Editing a nanobody against the iron transporter FeoA

A tyrosine on a strand of the bacterial iron transporter FeoA stood out at the site examined here, beside a patch of aliphatic side chains and glycine-containing loops. The binder was a nanobody, with residues numbered sequentially along each chain. All structures and binding outcomes were computed, and none was checked by experiment.

Target sequence: MSENHSVDEATLSLDELPCNVKAVIAHVRGEGALQQKFLDMGFIPGVEIEKVRSAPLLDPIQVQVLGYYVSMRRQEAKMLEVRRVAP

Starting nanobody: QVQLQESGGGLVQAGESLRLSCAASGGTSSILAMGWFRQAPGKEREFVASINGDGDSTYAMDFVKGRFTISRDNSKNTLYLQMNSLKPEDTAVYYCAALSEVWRGGLPLPKLYWGQGTQVTVSS

Predicted starting complex, target first:
């Protein structure tokens, strides 16, 4: 089993993460209120997340984090950098 | 609701070590993750390291390059940050954070709690 991935090698935006793929938050981009919003919603580096099948519309997307479903706009998802978990 | 108390900050010389502690109380069985952040003067608060609620998985930023180790003492509900080979660039207020599950109207929701911070100053 692979021990870990470097943030630089496996990092992509949450917007780019395929649905039903598990990943770990690597970095929360942005400053001030937006960054604090993501932290308050549980998007802390090291926390596991999964993009789930979205509603019929393209926006918002639905993400599972810590057992909760969270809806966000795709533009917000671009601010979250994630690292895929190796199978 | 979770309450966090940091301790262990102070003034040290470059190359020395320091161990930060964070005592958690109030609803500690609902903690999903804990972590350390830091904020230097004139800069945004930045993530340092985190540990999951069970204490068996950790994550740390590359800028600490294995110099910092996060750990948790489950028997005391205490989070630690062992900081070795300290550099002047590590000077900041260090904040403990805990992500907890909070119930509102029968729904579990995440909520992030912060400590008051502890000053770490590393002189050259």

That tyrosine, target Y68, met E101, P108 and P110 of the nanobody's CDR3, while CDR2 lay against target P45 and G46. The starting nanobody served as the first parent, meaning the best design so far.

The first design made the edit S50→I in CDR2, where the serine hydrogen-bonded to the backbone of target P45. The edit was predicted to destabilize the complex and was dropped. No reliable binding arrangement emerged, plausibly because isoleucine added bulk and had no hydroxyl to offer that backbone.

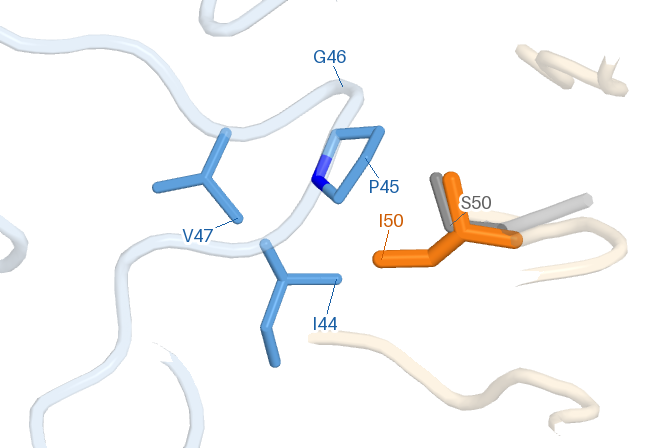
S50→I near target I44, P45, G46 and V47, with the old side chain gray, the new one orange and target residues blue. Dashes in these pictures mark polar contacts in a single prediction; the text counts only contacts that most of the models share.

Next, P110→V replaced a CDR3 proline that rested against target M41 and Y68. Predicted affinity was lower, and the parent stayed. The variant could not be placed with confidence; valine, though similar in size, may have lacked the shape or backbone restraint of the ring.

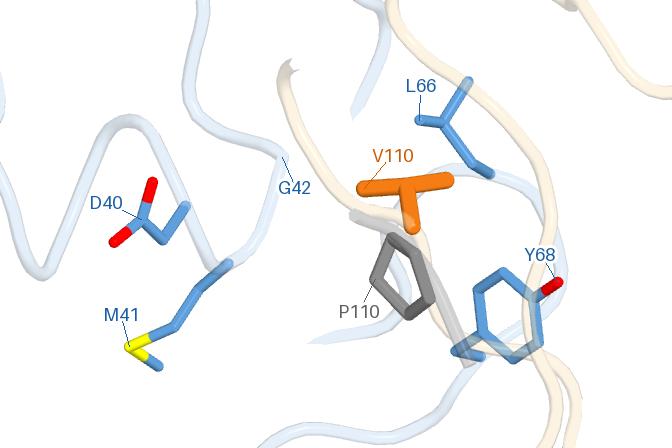
P110→V laid onto the parent's pose, near target D40, M41, G42, L66 and Y68.

The third design combined L109→I and L112→K in CDR3. L109 only grazed target Y68, whereas L112 lay against target L39 and I44. The pair was expected to hurt and was set aside. The binding geometry was uncertain. A charge beside hydrophobic residues could have been costly, but this design did not separate the edits.

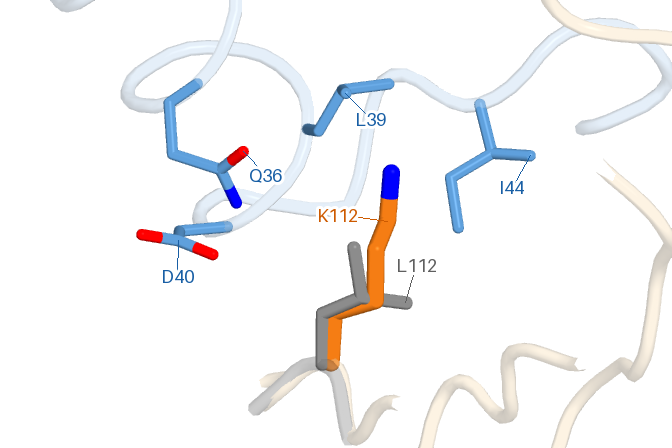
L112→K laid onto the parent's pose, near target Q36, L39, D40 and I44.

Y59→F in CDR2 was then paired with L109→D. The tyrosine covered target P45 and G46, and the leucine lay at the fringe of target Y68. These edits were predicted to be damaging, and neither was kept. Without a dependable model of the complex, the lost hydroxyl and the added charge both remained possible causes.

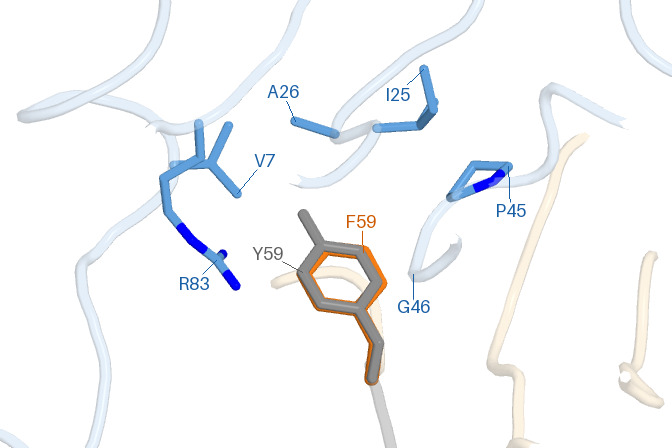
Y59→F laid onto the parent's pose, near target V7, I25, A26, P45, G46 and R83.

E101→P replaced a CDR3 glutamate that both leaned on target Y68 and hydrogen-bonded to it. This edit was predicted to stabilize the complex, and the design became the parent. Proline gave up the hydrogen bond but stayed against Y68. Framework F37 gained target I44, binder P110 reached target V70, and binder L112 formed a backbone-to-backbone hydrogen bond with target D40, although binder L99 left target I44 and L66. Proline may have restrained CDR3 in a shape that fitted the site better.

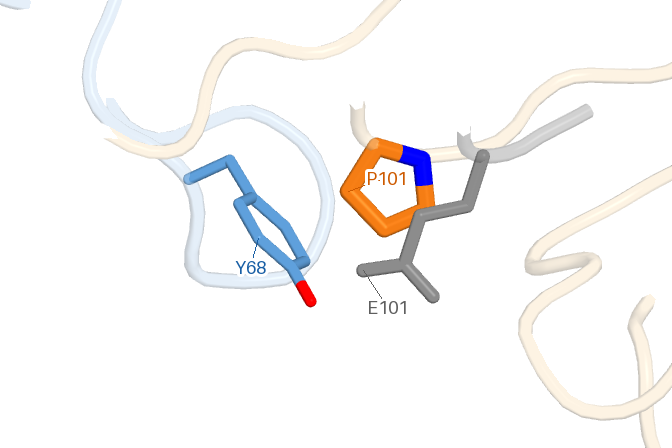
E101→P beside target Y68.

L107→G removed a CDR3 side chain that had no persistent contact with FeoA. It was predicted to be tolerated, with essentially no change, so the parent was retained. Glycine made no lasting contact either, suggesting that this position contributed little to the interface.

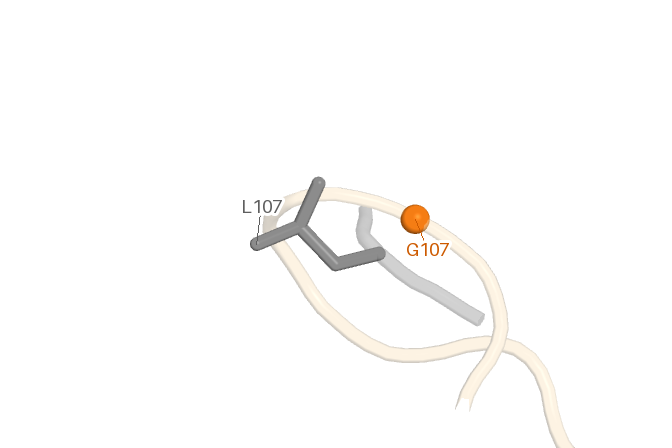
L107→G, with no target residue close enough to be drawn.

The next design joined L32→V in CDR1 with P110→A. L32 touched target L66 and Y68, while P110 touched target Y68 and V70. Predicted affinity was much lower, and the edits were discarded. No trustworthy placement was found. Both edits shrank side chains around the same tyrosine, which may have left it poorly enclosed.

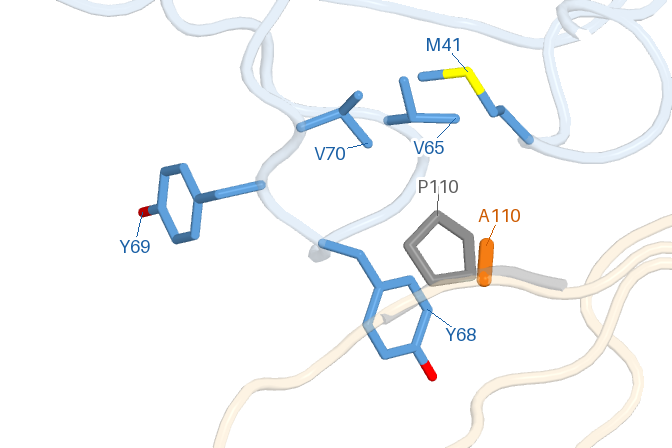
P110→A near target M41, V65, Y68, Y69 and V70.

Y59→W and P108→W came together, replacing residues that lay on target P45 and G46 and on target Y68, respectively. The combination was expected to help, and both edits passed into the parent. W59 kept the old contacts and extended to target V7, V24 and A26, while W108 remained against Y68. The broader rings probably buried more nonpolar surface, though neither could be credited alone.

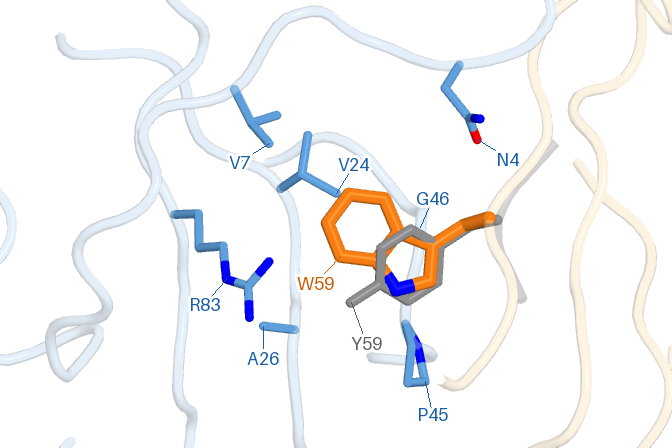
Y59→W near target N4, V7, V24, A26, P45, G46 and R83.

L112→T altered the leucine that sat against target L39, D40 and I44 and shared a backbone hydrogen bond with D40. The edit was predicted to be advantageous and was carried forward. Threonine preserved the bond and the packing with D40 and added hydrogen bonds to the backbone of target L39 and G42; binder L99 also gained target V47. Backbone groups at the end of a helix often lack partners, and a short hydroxyl side chain probably served them better than leucine or a long lysine could.

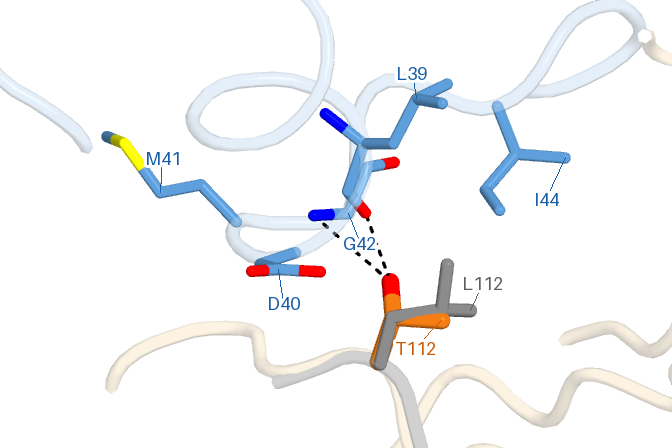
L112→T near target L39, D40, M41, G42 and I44.

W59→Y was next combined with L99→S in CDR3. In this parent W59 spanned target V24, A26, P45, G46 and R83, and L99 touched target G42 and V47. The pair was predicted to destabilize the complex severely and was rejected. Tyrosine kept only V24 and G46, while serine hydrogen-bonded to the G42 backbone and touched target G42 and I44. The nanobody shifted, bringing its A33 onto target I44 and G46 but pulling its L32 off target Y68 and its P110 off target V70. Reduced hydrophobic bulk at either edited position could have been responsible.

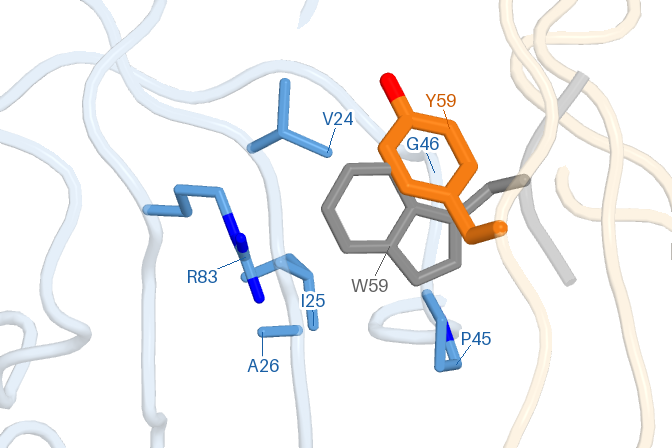
W59→Y near target V24, I25, A26, P45, G46 and R83.

L109→I was then made alone, at a leucine that now just brushed target Y69. Predicted affinity was about the same, and the parent stood. Isoleucine made the same marginal contact. This pointed to L112→K as the likelier problem in the third design, although the parent had since changed.

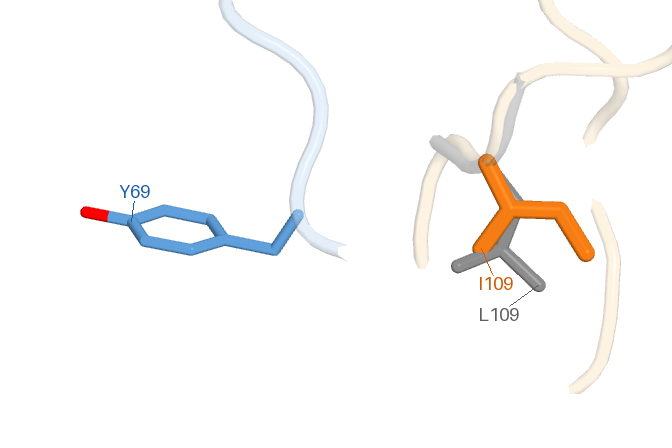
L109→I beside target Y69.

Another design paired A97→M with P101→I, both in CDR3. The alanine had no regular target partner, and the proline rested on target Y68. Together the edits were expected to hurt badly, so neither was adopted. M97 reached target I44, but I101 held no stable contact. Binder L99 gained target L66 and binder T112 added a hydrogen bond to target D40, while binder L32, F37 and W59 lost target Y68, I44 and R83, respectively. Either edit might have disturbed how the loop sat.

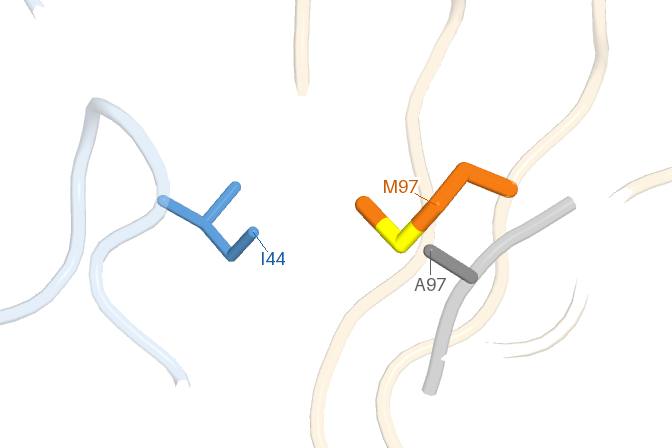
A97→M beside target I44.

P101→L changed only the proline lying on target Y68. It was predicted to be highly damaging, and proline was retained. Leucine still touched Y68, but binder P110 no longer did. Considered with glutamate and isoleucine, this suggested that position 101 mattered more for shaping the loop than for supplying hydrophobic surface.

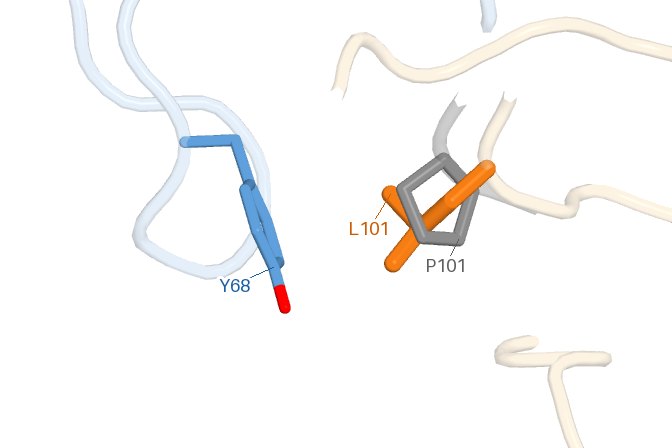
P101→L beside target Y68.

P110→A was then made by itself, where the proline nestled among target M41, V65, Y68 and V70. Predicted affinity fell sharply, leaving the parent in place. Alanine reached only V65, apparently too small to fill the space. This edit might therefore have been enough to explain the earlier result with L32→V.

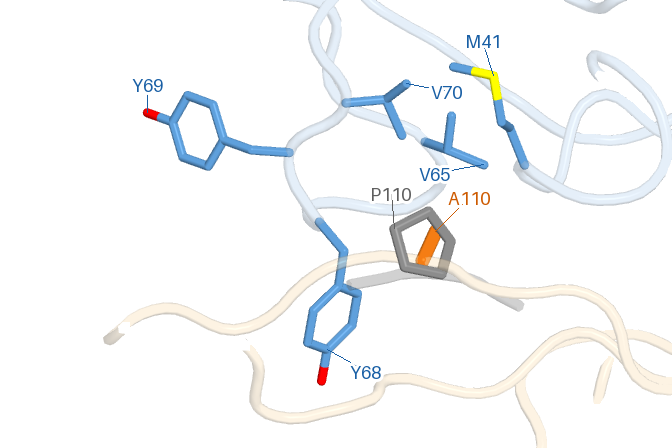
P110→A near target M41, V65, Y68, Y69 and V70.

A33→M in CDR1 was combined with S50→N. The alanine scarcely reached target V47, and the serine hydrogen-bonded to the backbone of target P45. The edits were predicted to destabilize the complex and were not kept. Yet M33 settled against V47, N50 preserved the hydrogen bond, and binder T112 gained target I44. The contacts did not explain the result.

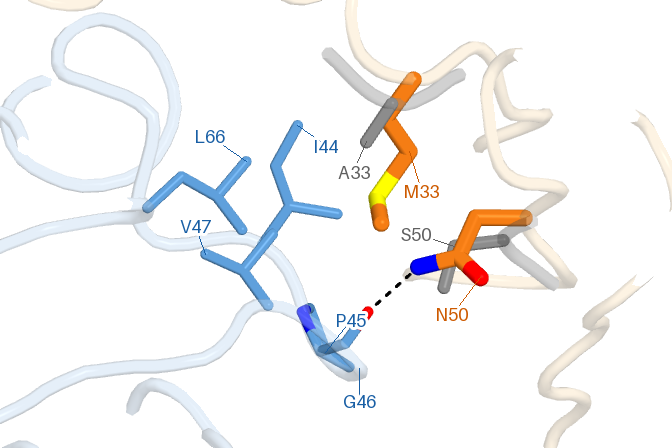
S50→N and A33→M near target I44, P45, G46, V47 and L66.

P110→S put a small polar residue in place of the ring that touched target M41, V65, Y68 and V70. This was expected to hurt greatly, and the parent again remained. Serine hydrogen-bonded to the M41 backbone but packed only against V65. The bond probably could not repay the loss of proline's fit and rigidity, which valine and alanine had also lacked.

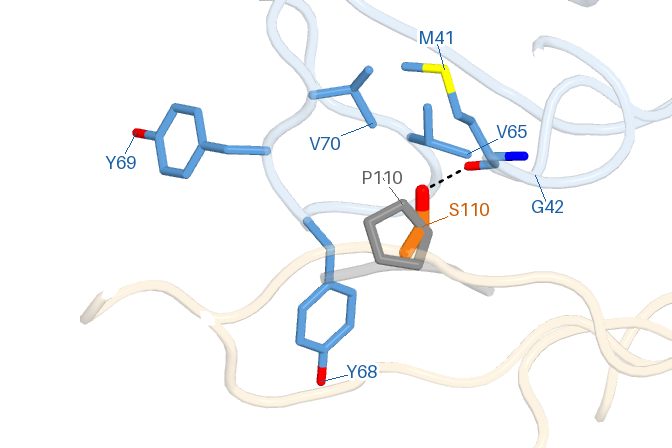
P110→S near target M41, G42, V65, Y68, Y69 and V70.

The best design overall carried Y59→W, E101→P, P108→W and L112→T. Its predicted binding was far better than that of the starting nanobody, although confidence in the modelled interface was only moderate.

Final nanobody: QVQLQESGGGLVQAGESLRLSCAASGGTSSILAMGWFRQAPGKEREFVASINGDGDSTWAMDFVKGRFTISRDNSKNTLYLQMNSLKPEDTAVYYCAALSPVWRGGLWLPKTYWGQGTQVTVSS

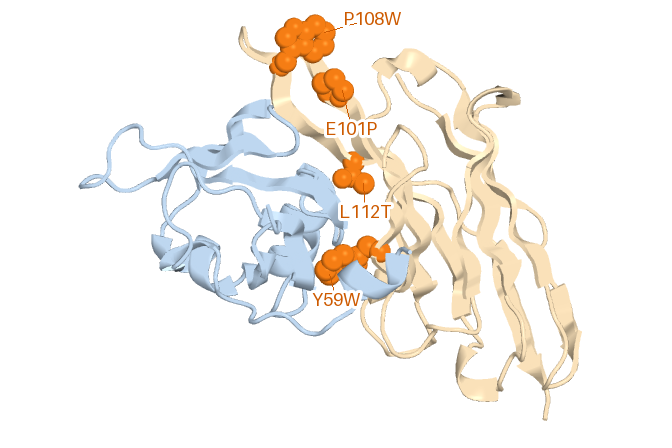
The final complex, with FeoA pale blue, the nanobody pale orange and side chains that differ from the start as orange spheres.

The predictions favored a binder that surrounded target Y68 with nonpolar side chains, supplied by L32, P101, W108 and P110. Proline was preferred over every alternative tried at 101 and 110, with P110 also fitting against target M41, V65 and V70. At binder position 112 they favored threonine, short and able to hydrogen-bond to the backbone of target L39 and G42, with framework F37 and W114 also covering L39. Around target P45 they favored a small hydroxyl at binder position 50, a broad aromatic at 59 and a hydrophobic residue at 99, although the evidence for 59, 99 and 108 came only from paired edits.

Binder positions 107 and 109 tolerated the single edits tried. The predictions argued against replacing either proline, enlarging position 50 or, less certainly, putting a charge at 112. They also gave no reward when a new hydrogen bond came at the cost of broad nonpolar packing at position 110.